The target is a UspA domain-containing protein from Actiniaria, possibly a single domain of it.

Target sequence: MATSPKERNVVLIPVDGSKNSIRAFDWYKDHYHQENDKVLIVSAYEIPPMQAAKHASVDFKNQLLEWQILRQKAEDKARSILKVFEQRCLPFKELISYRLLPGGGKAGEVIIGIAKQENVDEIIIGSRGLGKFRRTILGSVSDYVVHHASVPVIVVPPG

Starting minibinder sequence: HRTETEEHEFRIGDVTIIIIFTRFRPTNIVRITIILIGGDGDAIIVSFLVNEDDDDEIERAVRRHAKVFPYFGLRWRDILSLILRVR

Backbone model:
């Protein structure tokens, strides 16, 4: 029987290498995943401002070169985080398909942008918050994502 | 163009359920945010965008998360009925 391609769920899981992002991925794997899911694992890295290249003084050429080094260093860190998650995905390769994506920019904006670009069906994100329900229950990134996403967002708290 | 929020709190057993409607006026688009808080402090937050006048779209969005609600001893129909009652 040819089933509708619509039953394939595309899930976006942002990761930063923290225990919270590992817990969110493990929660998805242990409790939420469905056969034939496609998982996009995204690590956002901040692009440093040009002024972070202080050693370049006012010389624009040296400032640009130093900035490019700082930017590459940030991207490399994101890729190393993704490599850790690649290892976690290997035992489950028969259950889900996955892609690993670095993204430059503010984390919330990267997450929302990739969700739109890749037509994801839902976002699963870890919370940095401690589950305090007085004022703030979300970290800054998860709060941004919940308020700006056009798709369902599941926030997995620390515990 | 305005964003309005409306918040409702319910309890079923020892689980607190907070439903937040974020409306993007003048459209009929609403973001529904569901916060589930267990008696032990565990929490899950679910959020989605729907047309608030489309009951079928709302039901489909809630059912998409049907696996989440049993974690707190709830059924997706419990959540749907609360949403439809107060929207």
């Amino acid at each position: 029987m040819a089933t509708s391609p619509k039953e394939r769920n595309v899930v976006l899981i942002p990761v930063d290498g923290s225990k919270n992002s590992i817990r969110a991925f493990d929660w998805y794997k242990d409790h939420y995943h469905q056969e034939n899911d496609k998982v996009l694992i995204v690590s956002a890295y901040e692009i440093p401002p040009m002024q972070a290249a202080k050693h370049a003084s006012v010389d624009f050429k040296n400032q640009l070169l130093e900035w490019q080094i700082l930017r590459q260093k940030a991207e490399d860190k994101a890729r190393s985080i993704l490599k850790v998650f690649e290892q976690r995905c290997l035992p489950f390769k028969e259950l889900i398909s996955y892609r690993l994506l670095p993204g430059g920019g503010k984390a919330g904006e990267v997450i929302i942008g990739i969700a739109k670009q890749e037509n994801v069906d839902e976002i699963i994100i870890g919370s940095r918050g401690l589950g305090k329900f007085r004022r703030t229950i979300l970290g800054s990134v998860s709060d941004y994502v919940v308020h700006h996403a056009s798709v369902p967002v599941i926030v997995v708290p620390p515990g | 163009h305005r964003t309005e929020t409306e918040e409702h709190e319910f309890r079923i057993g020892d689980v607190t359920i907070i439903i937040i409607f974020t409306r993007f006026r003048p459209t009929n688009i609403v973001r529904i945010t569901i916060i589930l808080i267990g008696g032990d402090g565990d929490a899950i937050i679910v959020s989605f965008l729907v047309n608030e006048d489309d009951d079928d779209e709302i039901e489909r969005a809630v059912r998409r998360h049907a696996k989440v609600f049993p974690y707190f001893g709830l059924r997706w129909r419990d959540i749907l009925s609360l949403i439809l009652r107060v929207r």

All the structures and binding effects described here are computed, and none has been measured.

What does L49I do in round 1? The binder's Leu49, on its fourth strand, rests against the target's Ser150.

Result: the design scores about level with the start, which remains the running best. Ile49 has no lasting contact with the target. Binder Arg31 also loses a hydrogen bond to the target's Ala149 backbone, and binder Ile45 loses touch with target Leu138. These contacts seem to count for little.

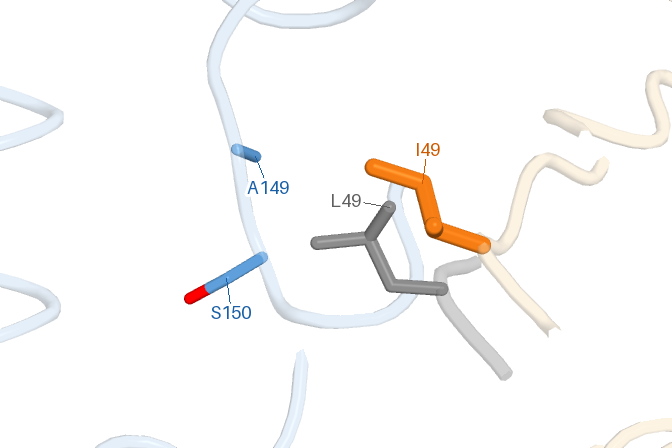
L49I beside target Ala149 and Ser150, with the old side chain in gray, the new one in orange and target residues in blue. Here and below, any dashes link polar atoms that lie close in one sampled model; the text goes by what most predictions agree on, which may be fewer bonds.

How does K67L fare in round 2? Lys67, on the binder's first helix, lies against target Tyr32 and hydrogen-bonds to the backbone of Tyr32 and His33.

Result: the modelled interface improves, and K67L joins the running best. Leucine gives up the hydrogen bonds but stays on Tyr32. Elsewhere, binder Ala43 meets target Leu130 and binder Ile44 meets target Val156, while Ile45 leaves target Leu138. A nonpolar side chain probably suits the aromatic ring better than a flexible, charged one.

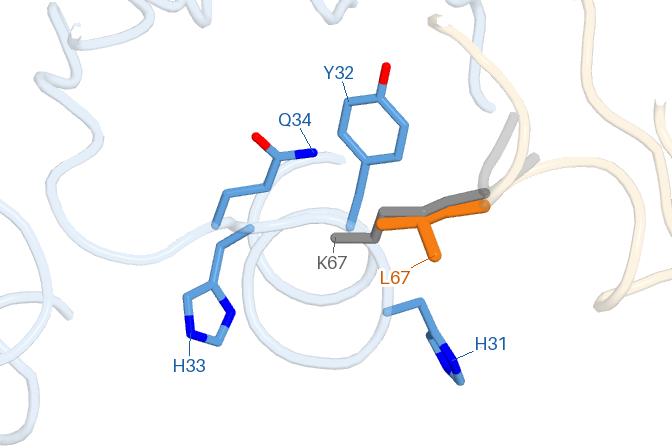
K67L with target His31, Tyr32, His33 and Gln34.

What happens with A43V in round 3? The binder's Ala43, on the fourth strand, sits against target Leu130.

Result: this design ranks lower than the running best. Val43 touches the target's Phe133 and Pro157 instead, and binder Ile45 picks up target Ile137. New contacts need not mean a better fit, and the branched side chain may shift how the strand sits.

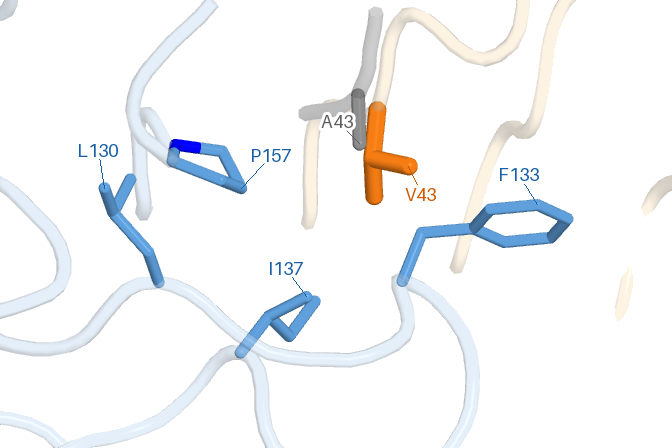
A43V with target Leu130, Phe133, Ile137 and Pro157.

Round 4 asks what follows from F48L. Phe48, on the same binder strand, lies against target Pro152.

Result: the design is predicted to bind far worse, and no reliable arrangement of the two proteins emerges. Aromatic rings stack well on proline, and leucine probably cannot replace that flat face.

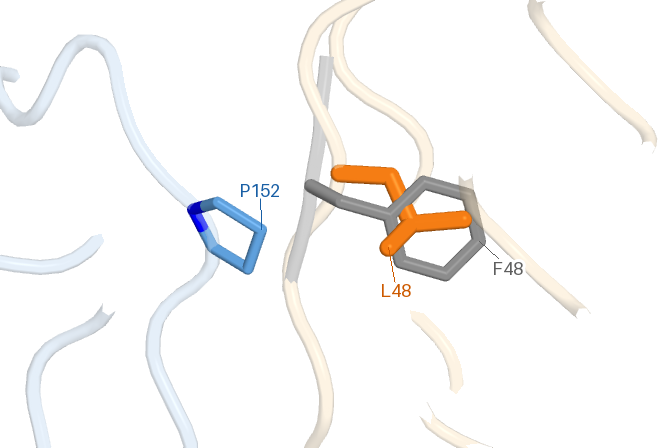
F48L with target Pro152.

Where does I45W lead in round 5? Binder Ile45 nestles against target Val155, and their backbones are hydrogen-bonded, pairing a binder strand with a target strand.

Result: it scores far below the running best, with no dependable model of the complex. Tryptophan is much larger than isoleucine, and a plausible reading is that its shape cannot be accommodated while the strands stay paired.

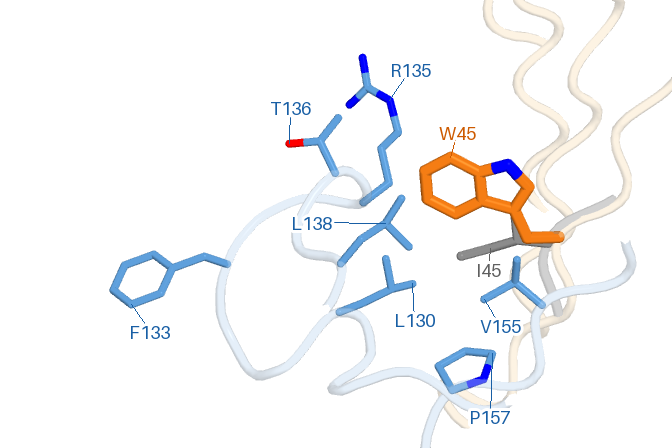
I45W among target Leu130, Phe133, Arg135, Thr136, Leu138, Val155 and Pro157.

What is the effect of R64L in round 6? Arg64, on the binder's first helix, only grazes the target's Tyr32 and Pro152.

Result: the modelled interface deteriorates. Leu64 just brushes Tyr32, and a new salt bridge between binder Asp42 and target Arg23 does not make up the difference. Arginine's charge may help near the target's acidic Asp121 and Glu122, although its contacts at this stage do not show that.

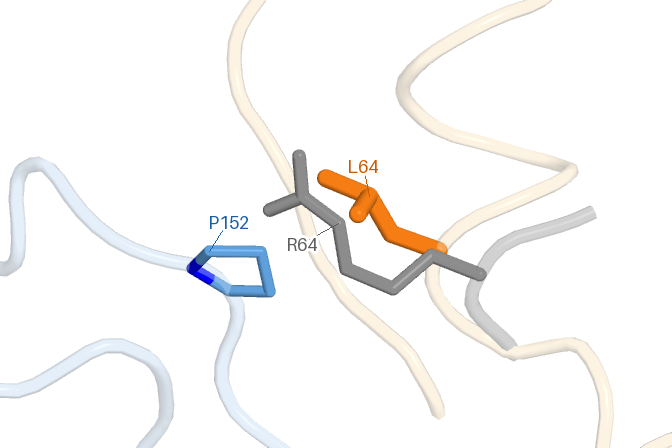
R64L with target Pro152.

What comes of T22E/D53N/S81R in round 7? In the binder, Thr22 is on the second strand, Asp53 in a loop and Ser81 on the second helix. None is in regular contact with the target.

Result: the design ranks far higher, and all three mutations are carried forward. Glu22 lightly touches target His147, Asn53 and Arg81 stay clear of the interface, and binder Ile37 loses contact with target Arg134. Glutamate is a reasonable partner for histidine, but so faint a contact hardly explains the gain, and no single mutation can take the credit.

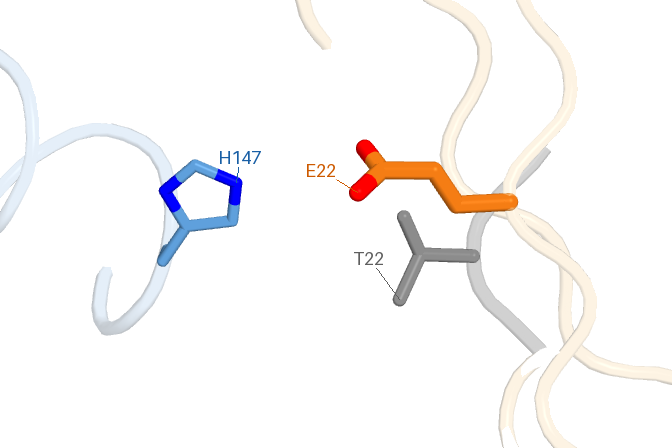
T22E with target His147.

How does the design respond to N51D in round 8? Asn51, on the binder's fourth strand, has no persistent target contact.

Result: predicted binding is essentially unchanged, and the running best stands. Asp51 also stays off the target, while binder Glu22 forms a hydrogen bond to target His147. The added charge probably lies too far away to matter.

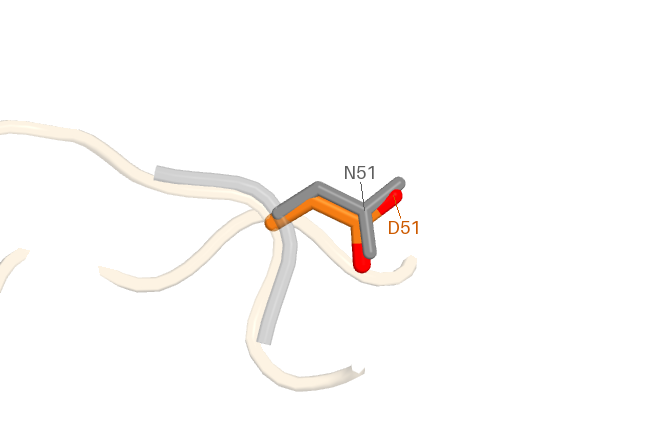
N51D, with no target residue near enough to draw.

And what about R75E in round 9? Arg75 occupies a binder loop and does not engage the target.

Result: the two designs rank about equally, so Arg75 stays. Glu75 finds no partner, and the hydrogen bond from binder Glu22 to target His147 appears again. This loop position seems indifferent to a charge reversal.

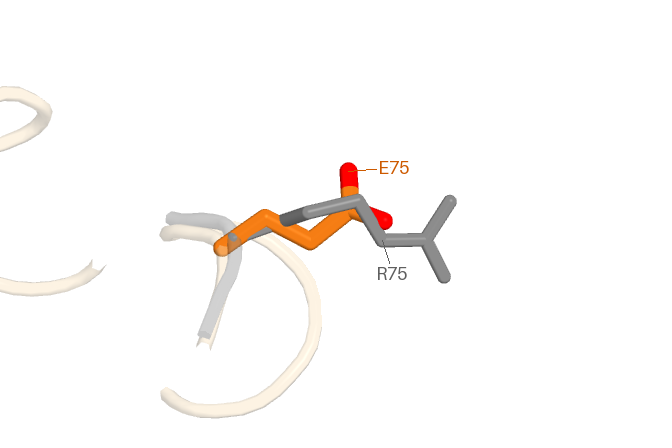
R75E, with no target residue in drawing range.

Round 10 turns to T3I: what does it change? Thr3, on the binder's first strand, makes no sustained contact with the target.

Result: the design scores far below the running best. Ile3 does not engage the target either, so the contacts leave this drop unexplained.

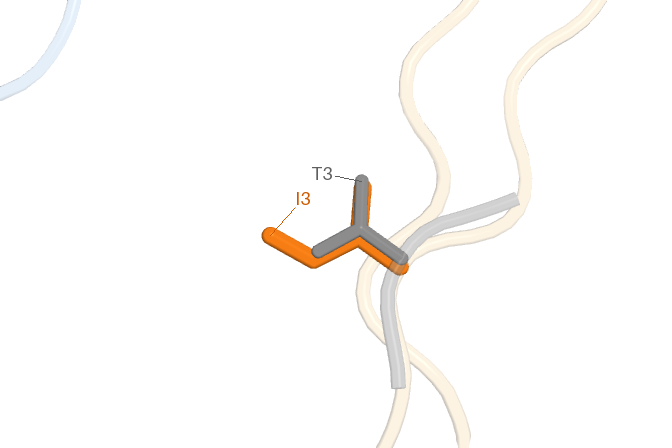
T3I, with no target residue close enough to show.

How does I44E/I45M/H65L play out in round 11? On the binder's fourth strand, Ile44 touches target Trp27 and Val156, while Ile45 touches target Leu130 and Val155 and keeps its backbone bond to Val155. His65, on the binder's first helix, hydrogen-bonds to target Glu122 and rests on Pro152 and Ile154.

Result: predicted binding is far worse, and the binder has no trustworthy placement. Glu44 would bring charge into a hydrophobic patch, Met45 would reshape the strand's packing, and Leu65 cannot make the side-chain hydrogen bond. Any of these could contribute.

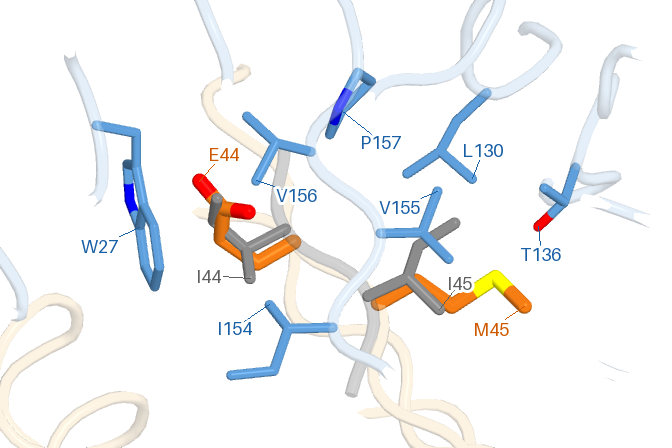
I44E and I45M with target Trp27, Leu130, Thr136, Ile154, Val155, Val156 and Pro157.

What does A43V/I45L/L49F bring in round 12? All three sit on the binder's fourth strand. Ala43 now only skims target Leu130 and Pro157, Ile45 holds target Leu130 and Val155, and Leu49 brushes target Ala149 and Ser150.

Result: the design ranks far lower and yields no convincing complex. A43V has already cost something alone, and leucine lacks the branching next to the backbone that suits isoleucine to strands. Their shares, and that of Phe49, cannot be separated.

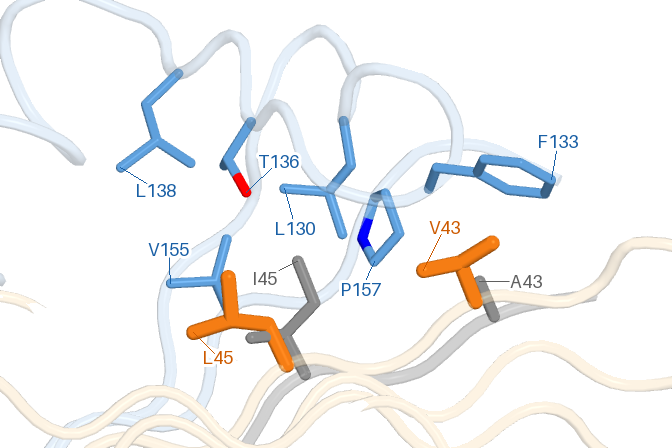
A43V and I45L with target Leu130, Phe133, Thr136, Leu138, Val155 and Pro157.

What happens under A43M/I45F/Y71I in round 13? Binder Ala43 and Ile45 start with the same contacts as in round 12. Tyr71, on the binder's first helix, leans on the target's Trp27 and His31.

Result: the modelled interface deteriorates sharply, leaving the binder's position uncertain. Two larger side chains may crowd the paired strands, and isoleucine is a less natural helix residue than its isomer leucine, but the cause is not isolated. Every replacement of Ile45 so far has come with a large drop, which suggests that its exact shape matters.

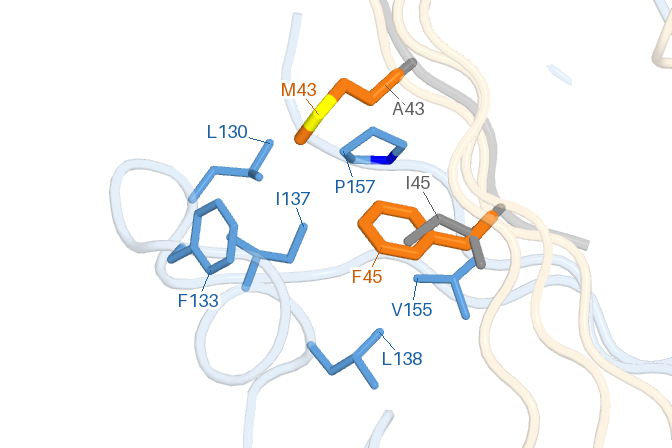
A43M and I45F with target Leu130, Phe133, Ile137, Leu138, Val155 and Pro157.

How does Y71L do in round 14? Here the binder's Tyr71, lying against target Trp27 and His31, is changed alone.

Result: the design is predicted to bind better and becomes the running best. Leu71 keeps both contacts, and binder Glu22 hydrogen-bonds to target His147. That bond also appeared in two neutral rounds, so the likelier explanation is that compact, helix-friendly leucine fits these rings more comfortably.

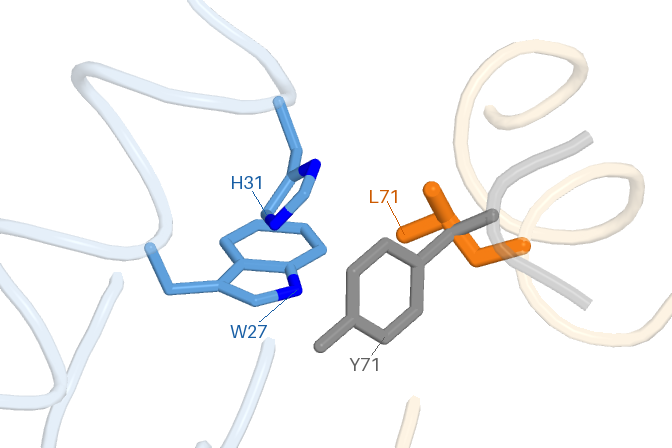
Y71L with target Trp27 and His31.

What follows from E7N/E9D/H65Q in round 15? On the binder's first strand, Glu7 grazes target Phe133 and Glu9 forms a salt bridge with target Arg134. Binder His65 bonds to target Glu122 and sits on Pro152 and Ile154.

Result: this combination scores far below the running best. The shorter Asn7 and Asp9 lose hold of the target, and Gln65 trades histidine's contacts for a hydrogen bond to target Tyr32. Losing the salt bridge, the ring's interactions or both could explain the fall.

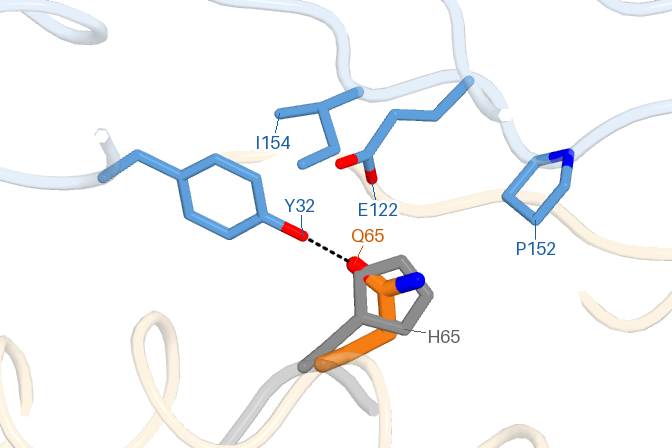
H65Q with target Tyr32, Glu122, Pro152 and Ile154.

What does I44T do in round 16? The binder's Ile44 fits against target Trp27, Ile154 and Val156.

Result: the design ranks far lower, with no reliably modelled complex. Threonine keeps the branching but is smaller and polar. As with glutamate in round 11, this hydrophobic patch probably makes a poor home for a polar group.

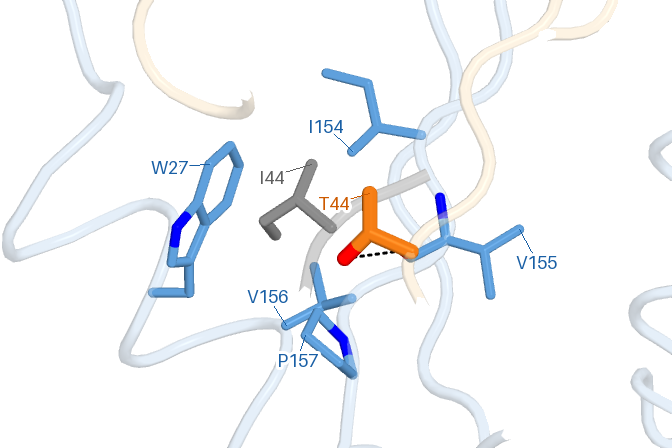
I44T with target Trp27, Ile154, Val155, Val156 and Pro157.

The best design overall comes from round 14 and carries T22E/D53N/K67L/Y71L/S81R. It scores far above the start, and its interface is predicted with confidence.

Final sequence: HRTETEEHEFRIGDVTIIIIFERFRPTNIVRITIILIGGDGDAIIVSFLVNENDDDEIERAVRRHALVFPLFGLRWRDILRLILRVR

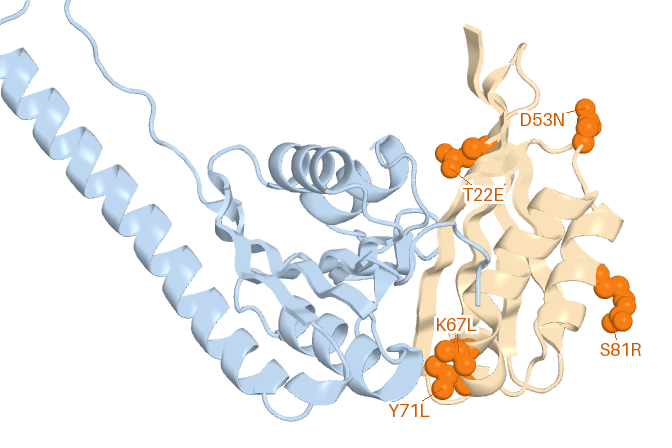
The whole final complex, with the target in pale blue, the binder in pale orange and side chains that differ from the start as orange spheres.

The predictions favor a binder that pairs a strand with the target's own, through backbone bonds from binder Ile45 to target Val155 and binder Ser47 to target Val153. That strand does best with a small residue at 43, isoleucines at 44 and 45 for the hydrophobic surface on either side, and an aromatic ring at 48 over target Pro152. On the binder's helix, they favor medium-sized nonpolar side chains, with Leu67, Val68 and Leu71 covering the target's Trp27, His31 and Tyr32.

Polar contacts surround this core in the final model. Binder Arg64 and His65 both engage target Glu122, and Arg64 also reaches the backbone of target Asp121. Binder Glu9 pairs with target Arg134, binder Glu22 with target His147, and binder Arg31 with the backbone of target Val146 and His147. Few of these were changed alone, so their individual worth is uncertain.

The predictions argue against extra bulk at binder positions 43 and 45, polarity at 44, and replacing Phe48 or Arg64 with leucine. Positions 49, 51 and 75 each tolerate the single change tried, but T3I shows that a mutation away from the interface can still carry a large predicted cost.